# Shaping a minibinder to the surface of HspR

The binder covered a patch on HspR, a bacterial heat shock regulator of the MerR family, where helices lay beside two short strands and their connecting loop. The patch offered arginines, threonines, glutamines and several nonpolar side chains. All structures and binding outcomes described here came from computation, and none was measured.

Target sequence: MSHPIEYYEPVFTIGTIAKKIGVAVQTIRMYEQEGLIIPYKTETGRRMYSLFDLDRLACIRRMITEEGINIQGIKRIFSFIPCWEFKGGLDNDCLSCPAYYDALGPCWSLRNKGEKCLTEDCRQCEVYRLDFHCNKLKSVIFGHDDKHKEQK

Starting binder, 92 residues: GLRKLSSREKFNIKEEVGNYFVDNEEELVEQLIKLAPGDASKEELREILYEIVDKKVEELAKGDEALLEVAYESAKEDVDDIVLEVIEERQQ

Co-folded model of the target and the binder:
Amino acid sequence: MSHPIEYYEPVFTIGTIAKKIGVAVQTIRMYEQEGLIIPYKTETGRRMYSLFDLDRLACIRRMITEEGINIQGIKRIFSFIPCWEFKGGLDNDCLSCPAYYDALGPCWSLRNKGEKCLTEDCRQCEVYRLDFHCNKLKSVIFGHDDKHKEQK
Amino acid sequence: GLRKLSSREKFNIKEEVGNYFVDNEEELVEQLIKLAPGDASKEELREILYEIVDKKVEELAKGDEALLEVAYESAKEDVDDIVLEVIEERQQ
């Protein structure tokens, strides 16, 4: 389901988002360094966060604290997202992209992406913005059950 | 030389420093705006903010030079966040 535009509006400071999640600010910064989250940065470089960022961080926290998945495991899970399914299908540009053949982390962390993704703002990309609660990740990867339910 | 800190000690001092800046964000912004010249550069704002917070950061480190080093390293990003907030408020 689509979200209203306000869902993506960066309105929270790093301090506010850290309080809402219940972690230290340094934890949020570490998640950015590891490529788990891409914060919005203002013209001066100040980090700001949206409701989307809050939901993403909550999912990451659940994976770590409740499911026992460490940071490297989460990066590996993100590496399995079939980005070509959301970007117009598998083409020659995708076939030569590390995201397709051997990347061990999320495509938005790669510097050597295929040309169609190289100039894209990954924070705005539908691959990064996939609406996945932790329990929906399987349907995102396989893409099957949600399409069937939506069409029926 | 500085003593080696445990991973737990490093985590704790970083958390205490971060909590200080989060808990006092509004007051630190107000103090920085009040004390800094209206045309202060980013670097000048940083220097003034460090002067505002030095005593508290030293208190959190409890006179331990190894803890103090980690505390100031941790504070760099916290200081930048406050400074950037002030710059943005002055541009409005």

On binder helix 1, E15 rested against target A24, and V22 against target G15 and K19. On helix 3, E77, D78 and D81 formed salt bridges with target R29, while binder L84, E85 and E88 gathered around target R46. Each design was compared with the parent, the best sequence up to that point.

## 1. D54->E + E77->D + L84->D

The combination D54->E + E77->D + L84->D was predicted to be harmful. Binder D54, on helix 2, had no stable target contact, but the other changes shortened an acid paired with target R29 and put a charge where leucine had covered target T44, G45 and R46. No reliable binding arrangement emerged, and the three effects could not be separated.

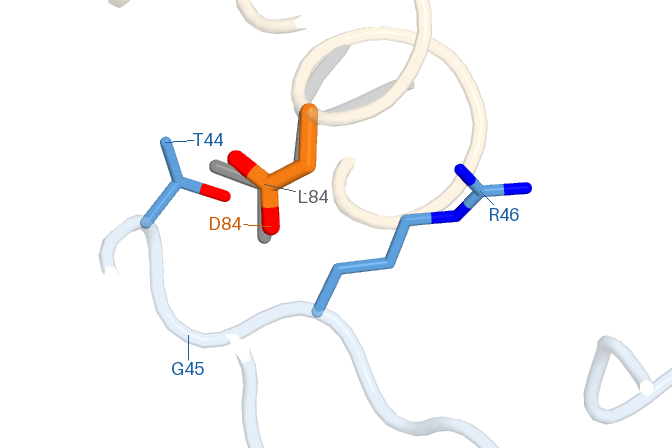
L84->D laid onto the parent's pose near target T44, G45 and R46, with the old side chain gray, the new one orange and target residues blue. Each close-up shows one of several predicted models, with close polar atoms joined by dashes; some don't hold up in repeat predictions, and the text doesn't count them.

## 2. I87->W

I87->W was expected to hurt. This helix 3 isoleucine had only grazed target T44, and the variant could not be placed with confidence. A bulky indole may have fitted poorly beside the target's loop.

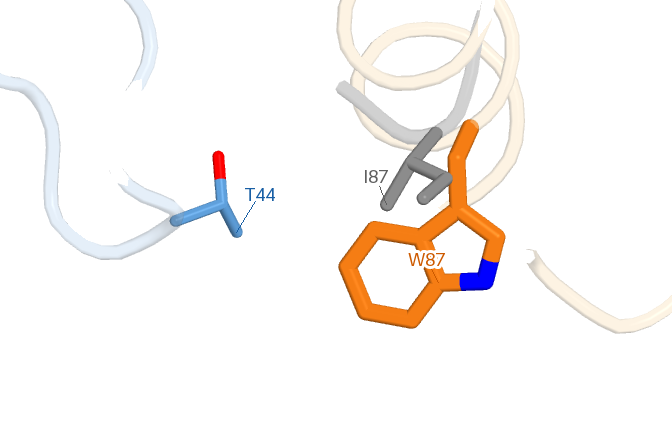
I87->W beside target T44.

## 3. V22->T + E25->P + E88->G

Together, V22->T + E25->P + E88->G were predicted to be harmful. Glycine removed the side chain that hydrogen-bonded to target T42 and T44 and paired with R46. Threonine added polarity against target G15, and proline may have strained helix 1 near target T13. Any of these could have contributed to the uncertain docking.

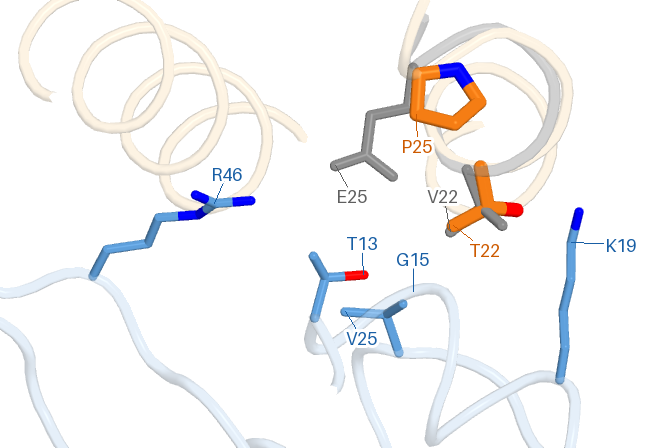
V22->T + E25->P laid onto the parent's pose, with target T13, G15, K19, V25 and R46.

## 4. V22->M

The single change V22->M was expected to hurt. Valine had nestled against target G15 and K19, whereas methionine gave no dependable complex. Glycine lets a partner approach the backbone closely, which probably suited the more compact side chain.

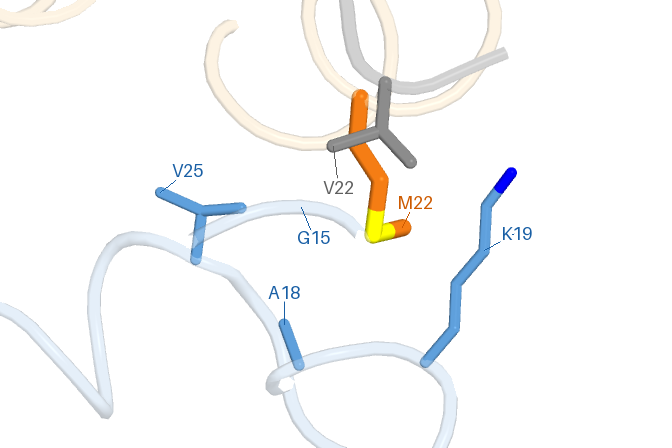
V22->M near target G15, A18, K19 and V25.

## 5. G18->L

On helix 1, G18->L was predicted to be harmful. The glycine had made no lasting target contact, and the variant's placement was unresolved. Crowding by leucine was possible, but the contacts did not establish a cause.

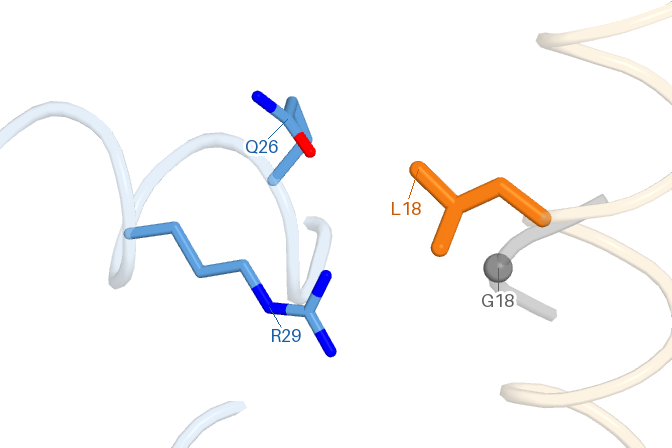
G18->L with target Q26 and R29.

## 6. D78->Y

D78->Y was expected to hurt binding. A neutral ring replaced the carboxylate paired with target R29, and no convincing pose remained. Lost charge pairing, added bulk or both may have been responsible.

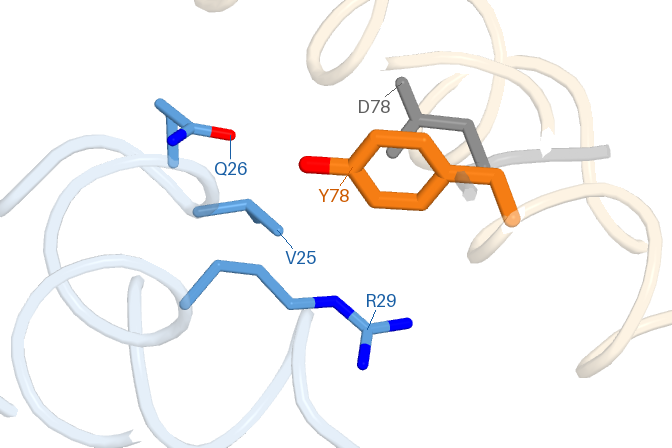
D78->Y near target V25, Q26 and R29.

## 7. D78->E

At the same position, D78->E was predicted to be harmless, though it offered no gain and was not kept. Glutamate preserved the salt bridge to target R29. Set beside the tyrosine result, this suggested that charge mattered more here than exact length.

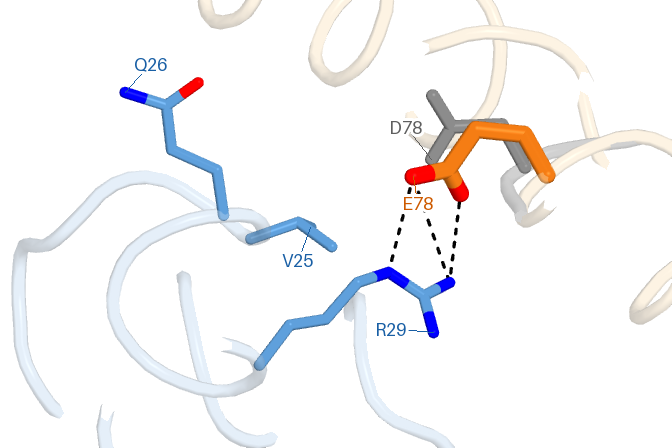
D78->E near target V25, Q26 and R29.

## 8. K14->H

K14->H was expected to make little difference. On helix 1, histidine settled against target Q26, which lysine had only brushed. The closer contact brought no evident advantage, so the starting sequence remained the parent.

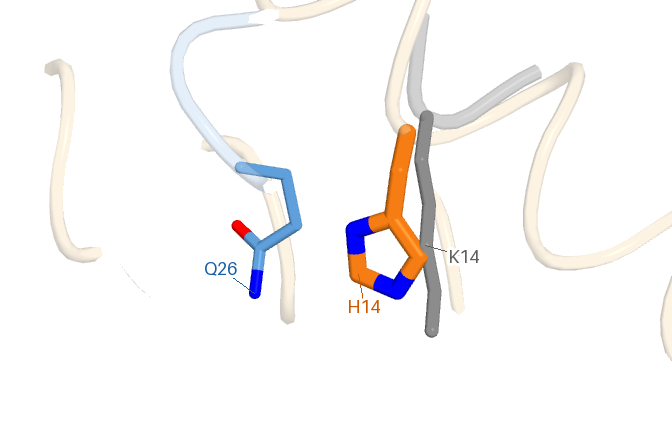
K14->H beside target Q26.

## 9. S74->Q + E77->S + L84->F

The helix 3 set S74->Q + E77->S + L84->F was predicted to be harmful. It enlarged a residue at the edge of target R29, removed a salt bridge to that arginine, and put a rigid ring where leucine had met target T44, G45 and R46. The binder's position became uncertain, and no single change could be blamed.

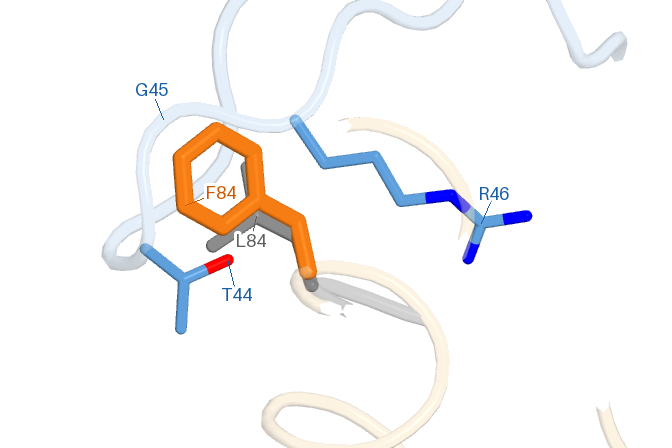
L84->F laid onto the parent's pose, with target T44, G45 and R46.

## 10. E77->W

E77->W was expected to help, and this design became the parent. Tryptophan gave up the salt bridge to target R29 but still lay against that residue, and it also reached target Q33 and R47. An indole can pack along arginine side chains and attract their positive charge, so broader contact plausibly outweighed the lost ion pair.

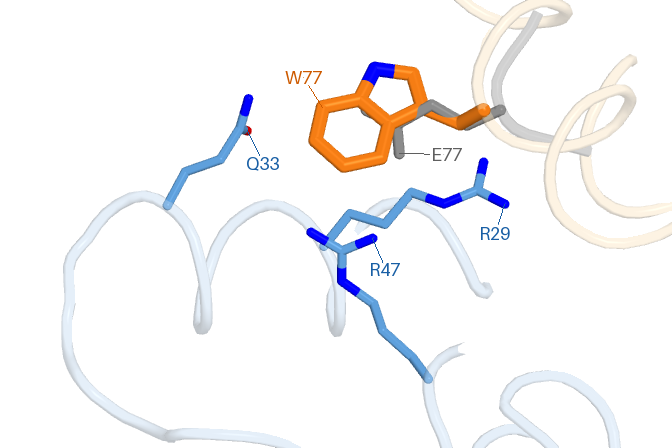
E77->W among target R29, Q33 and R47.

## 11. L2->S + L68->I + W77->E

Against the new parent, L2->S + L68->I + W77->E was predicted to be harmful. Neither binder L2, in a loop, nor L68, on helix 3, had held a steady target contact. The variant lacked a trustworthy pose, and losing the indole against target R29, Q33 and R47 was the likeliest cause, given design 10.

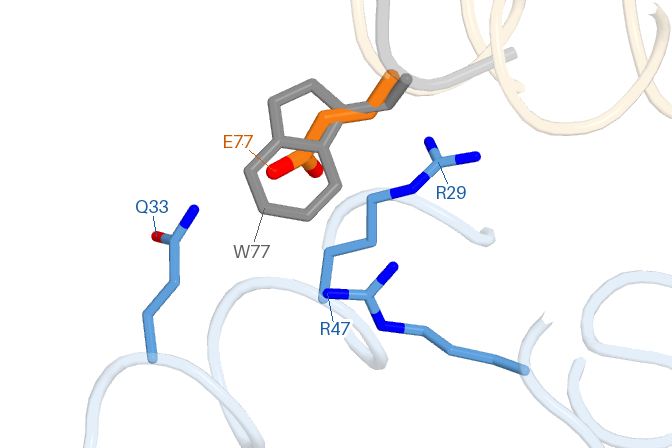
W77->E among target R29, Q33 and R47.

## 12. L84->D

Made alone, L84->D was expected to hurt. Leucine had spanned target T44, G45 and R46, and with aspartate the complex was poorly defined. Despite the nearby arginine, this spot appeared to prefer nonpolar packing to a short acid.

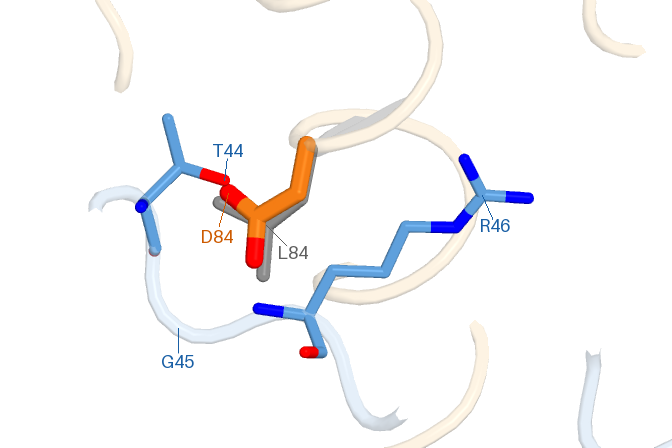
L84->D beside target T44, G45 and R46.

## 13. Y20->W

Y20->W was predicted to be helpful and was carried forward. Neither ring at this helix 1 position touched the target consistently, but binder F11 gained contact with target M30. The benefit may have been indirect, perhaps through a shift in how the helix sat.

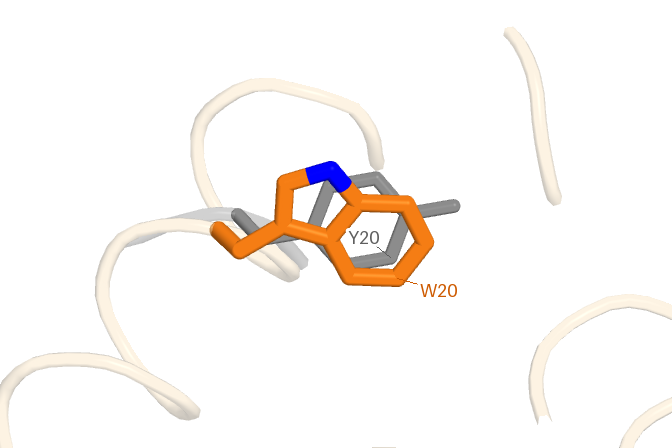
Y20->W, with no target residue close enough to be drawn.

## 14. L84->Y

The change L84->Y was expected to hurt. Tyrosine met the same target residues as leucine, T44, G45 and R46, so the contacts alone did not explain the result. Its flat, longer side chain may have matched the loop less closely.

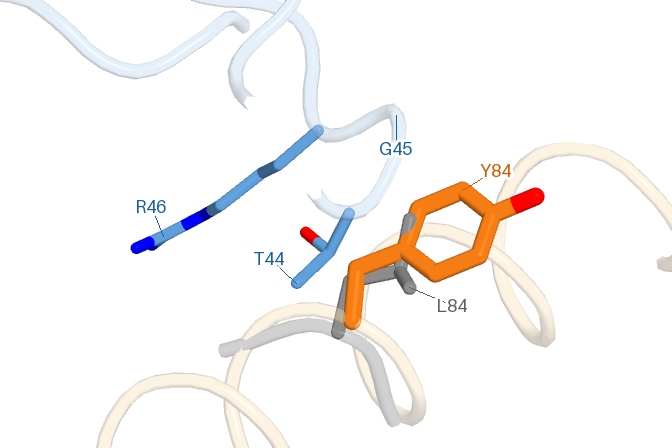
L84->Y beside target T44, G45 and R46.

## 15. V22->A + S74->P + E88->K

In combination, V22->A + S74->P + E88->K were predicted to be very harmful. Alanine trimmed a side chain that by then lay against target G15 and V25, and proline risked distorting the middle of helix 3. Lysine put a positive charge where glutamate had engaged target T42, T44 and R46. No credible docking was found, and each change was a plausible contributor.

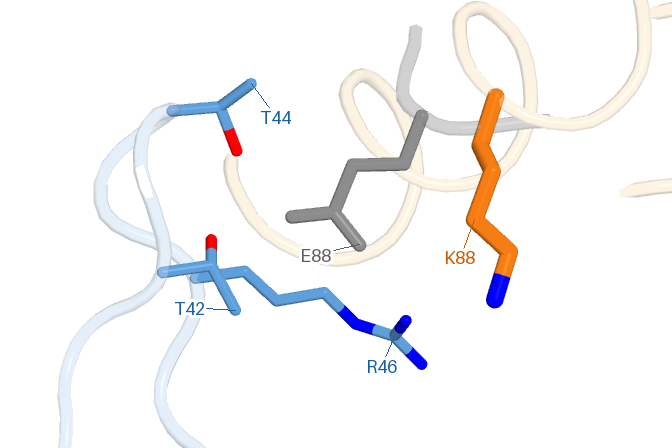
E88->K laid onto the parent's pose, with target T42, T44 and R46.

## 16. E69->P + E85->R + I87->L

E69->P + E85->R + I87->L was expected to help, and all three helix 3 changes passed into the parent. Position 69 had no stable target contact before or after, and position 87 lost its faint touch on target T44. Binder R85 still leaned on target R46, without glutamate's salt bridge. Elsewhere, binder W77 gained contact with target E32, while binder D81 lost its pairing with target R29. The helix may have settled differently, but no one change could take the credit.

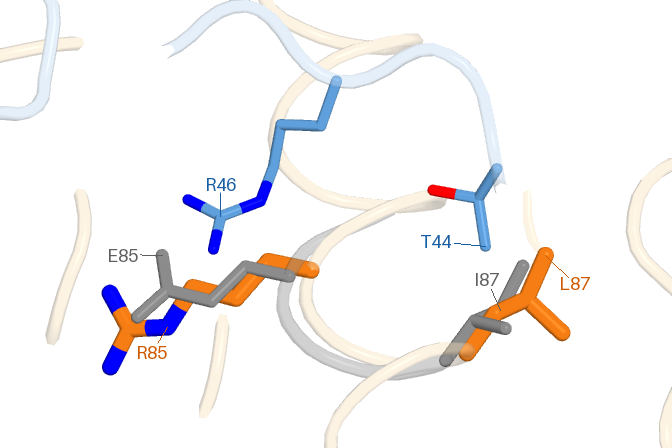
E85->R + I87->L near target T44 and R46.

## 17. F11->Q + L84->F + R85->Y

The set F11->Q + L84->F + R85->Y was expected to hurt badly. It removed the helix 1 ring that covered target Q26, T27 and M30, and introduced two aromatic side chains at positions facing target R46. The binding geometry could not be settled, and lost packing and local crowding were both possible causes.

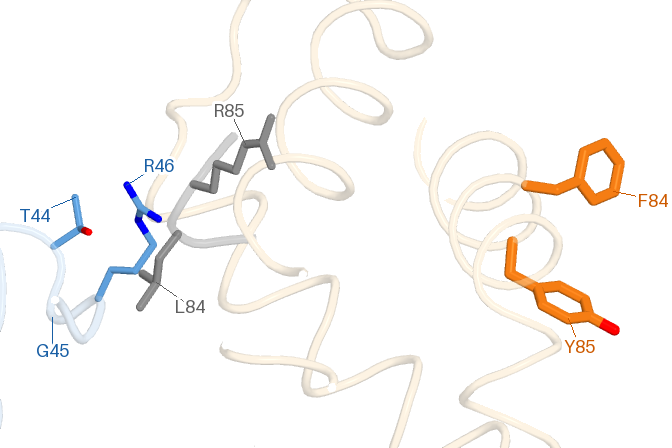
L84->F + R85->Y laid onto the parent's pose, with target T44, G45 and R46.

## What the target asked of a binder

Design 16 was the best overall, carrying Y20->W + E69->P + E77->W + E85->R + I87->L. It was predicted to bind far better than the starting sequence, with a confidently modelled interface.

Final binder: GLRKLSSREKFNIKEEVGNWFVDNEEELVEQLIKLAPGDASKEELREILYEIVDKKVEELAKGDEALLPVAYESAKWDVDDIVLRVLEERQQ

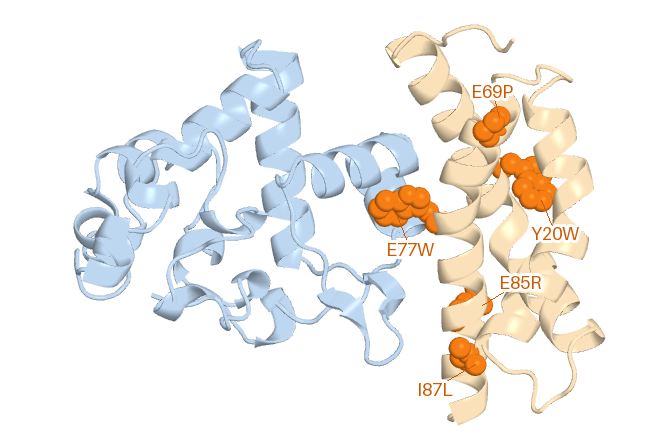
The final complex, with the target pale blue, the binder pale orange and side chains that differ from the start as orange spheres.

On binder helix 3, the predictions favored a mixture of packing and charge pairing around the target's arginines. Tryptophan at 77 covered target R29, E32, Q33 and R47, while either acid at 78 paired with R29. Leucine at 84 suited target T44, G45 and R46 better than aspartate or tyrosine. Binder E88 supplied hydrogen bonds to target T42 and T44 and a salt bridge to R46, although it was never changed alone. Position 85 touched target R46 without needing to be acidic.

On helix 1, the predictions favored compact valine at 22 against target G15 and V25, glycine over leucine at 18, and tryptophan at 20, outside the direct interface. Binder F11 covered target Q26, T27 and M30, with binder K14 and E15 meeting target Q26 and A24, respectively. The predictions argued against added bulk at 18 and 22, an aromatic ring at 78, 84 or 87, and, less certainly, removing the ring at 11 or the acid at 88.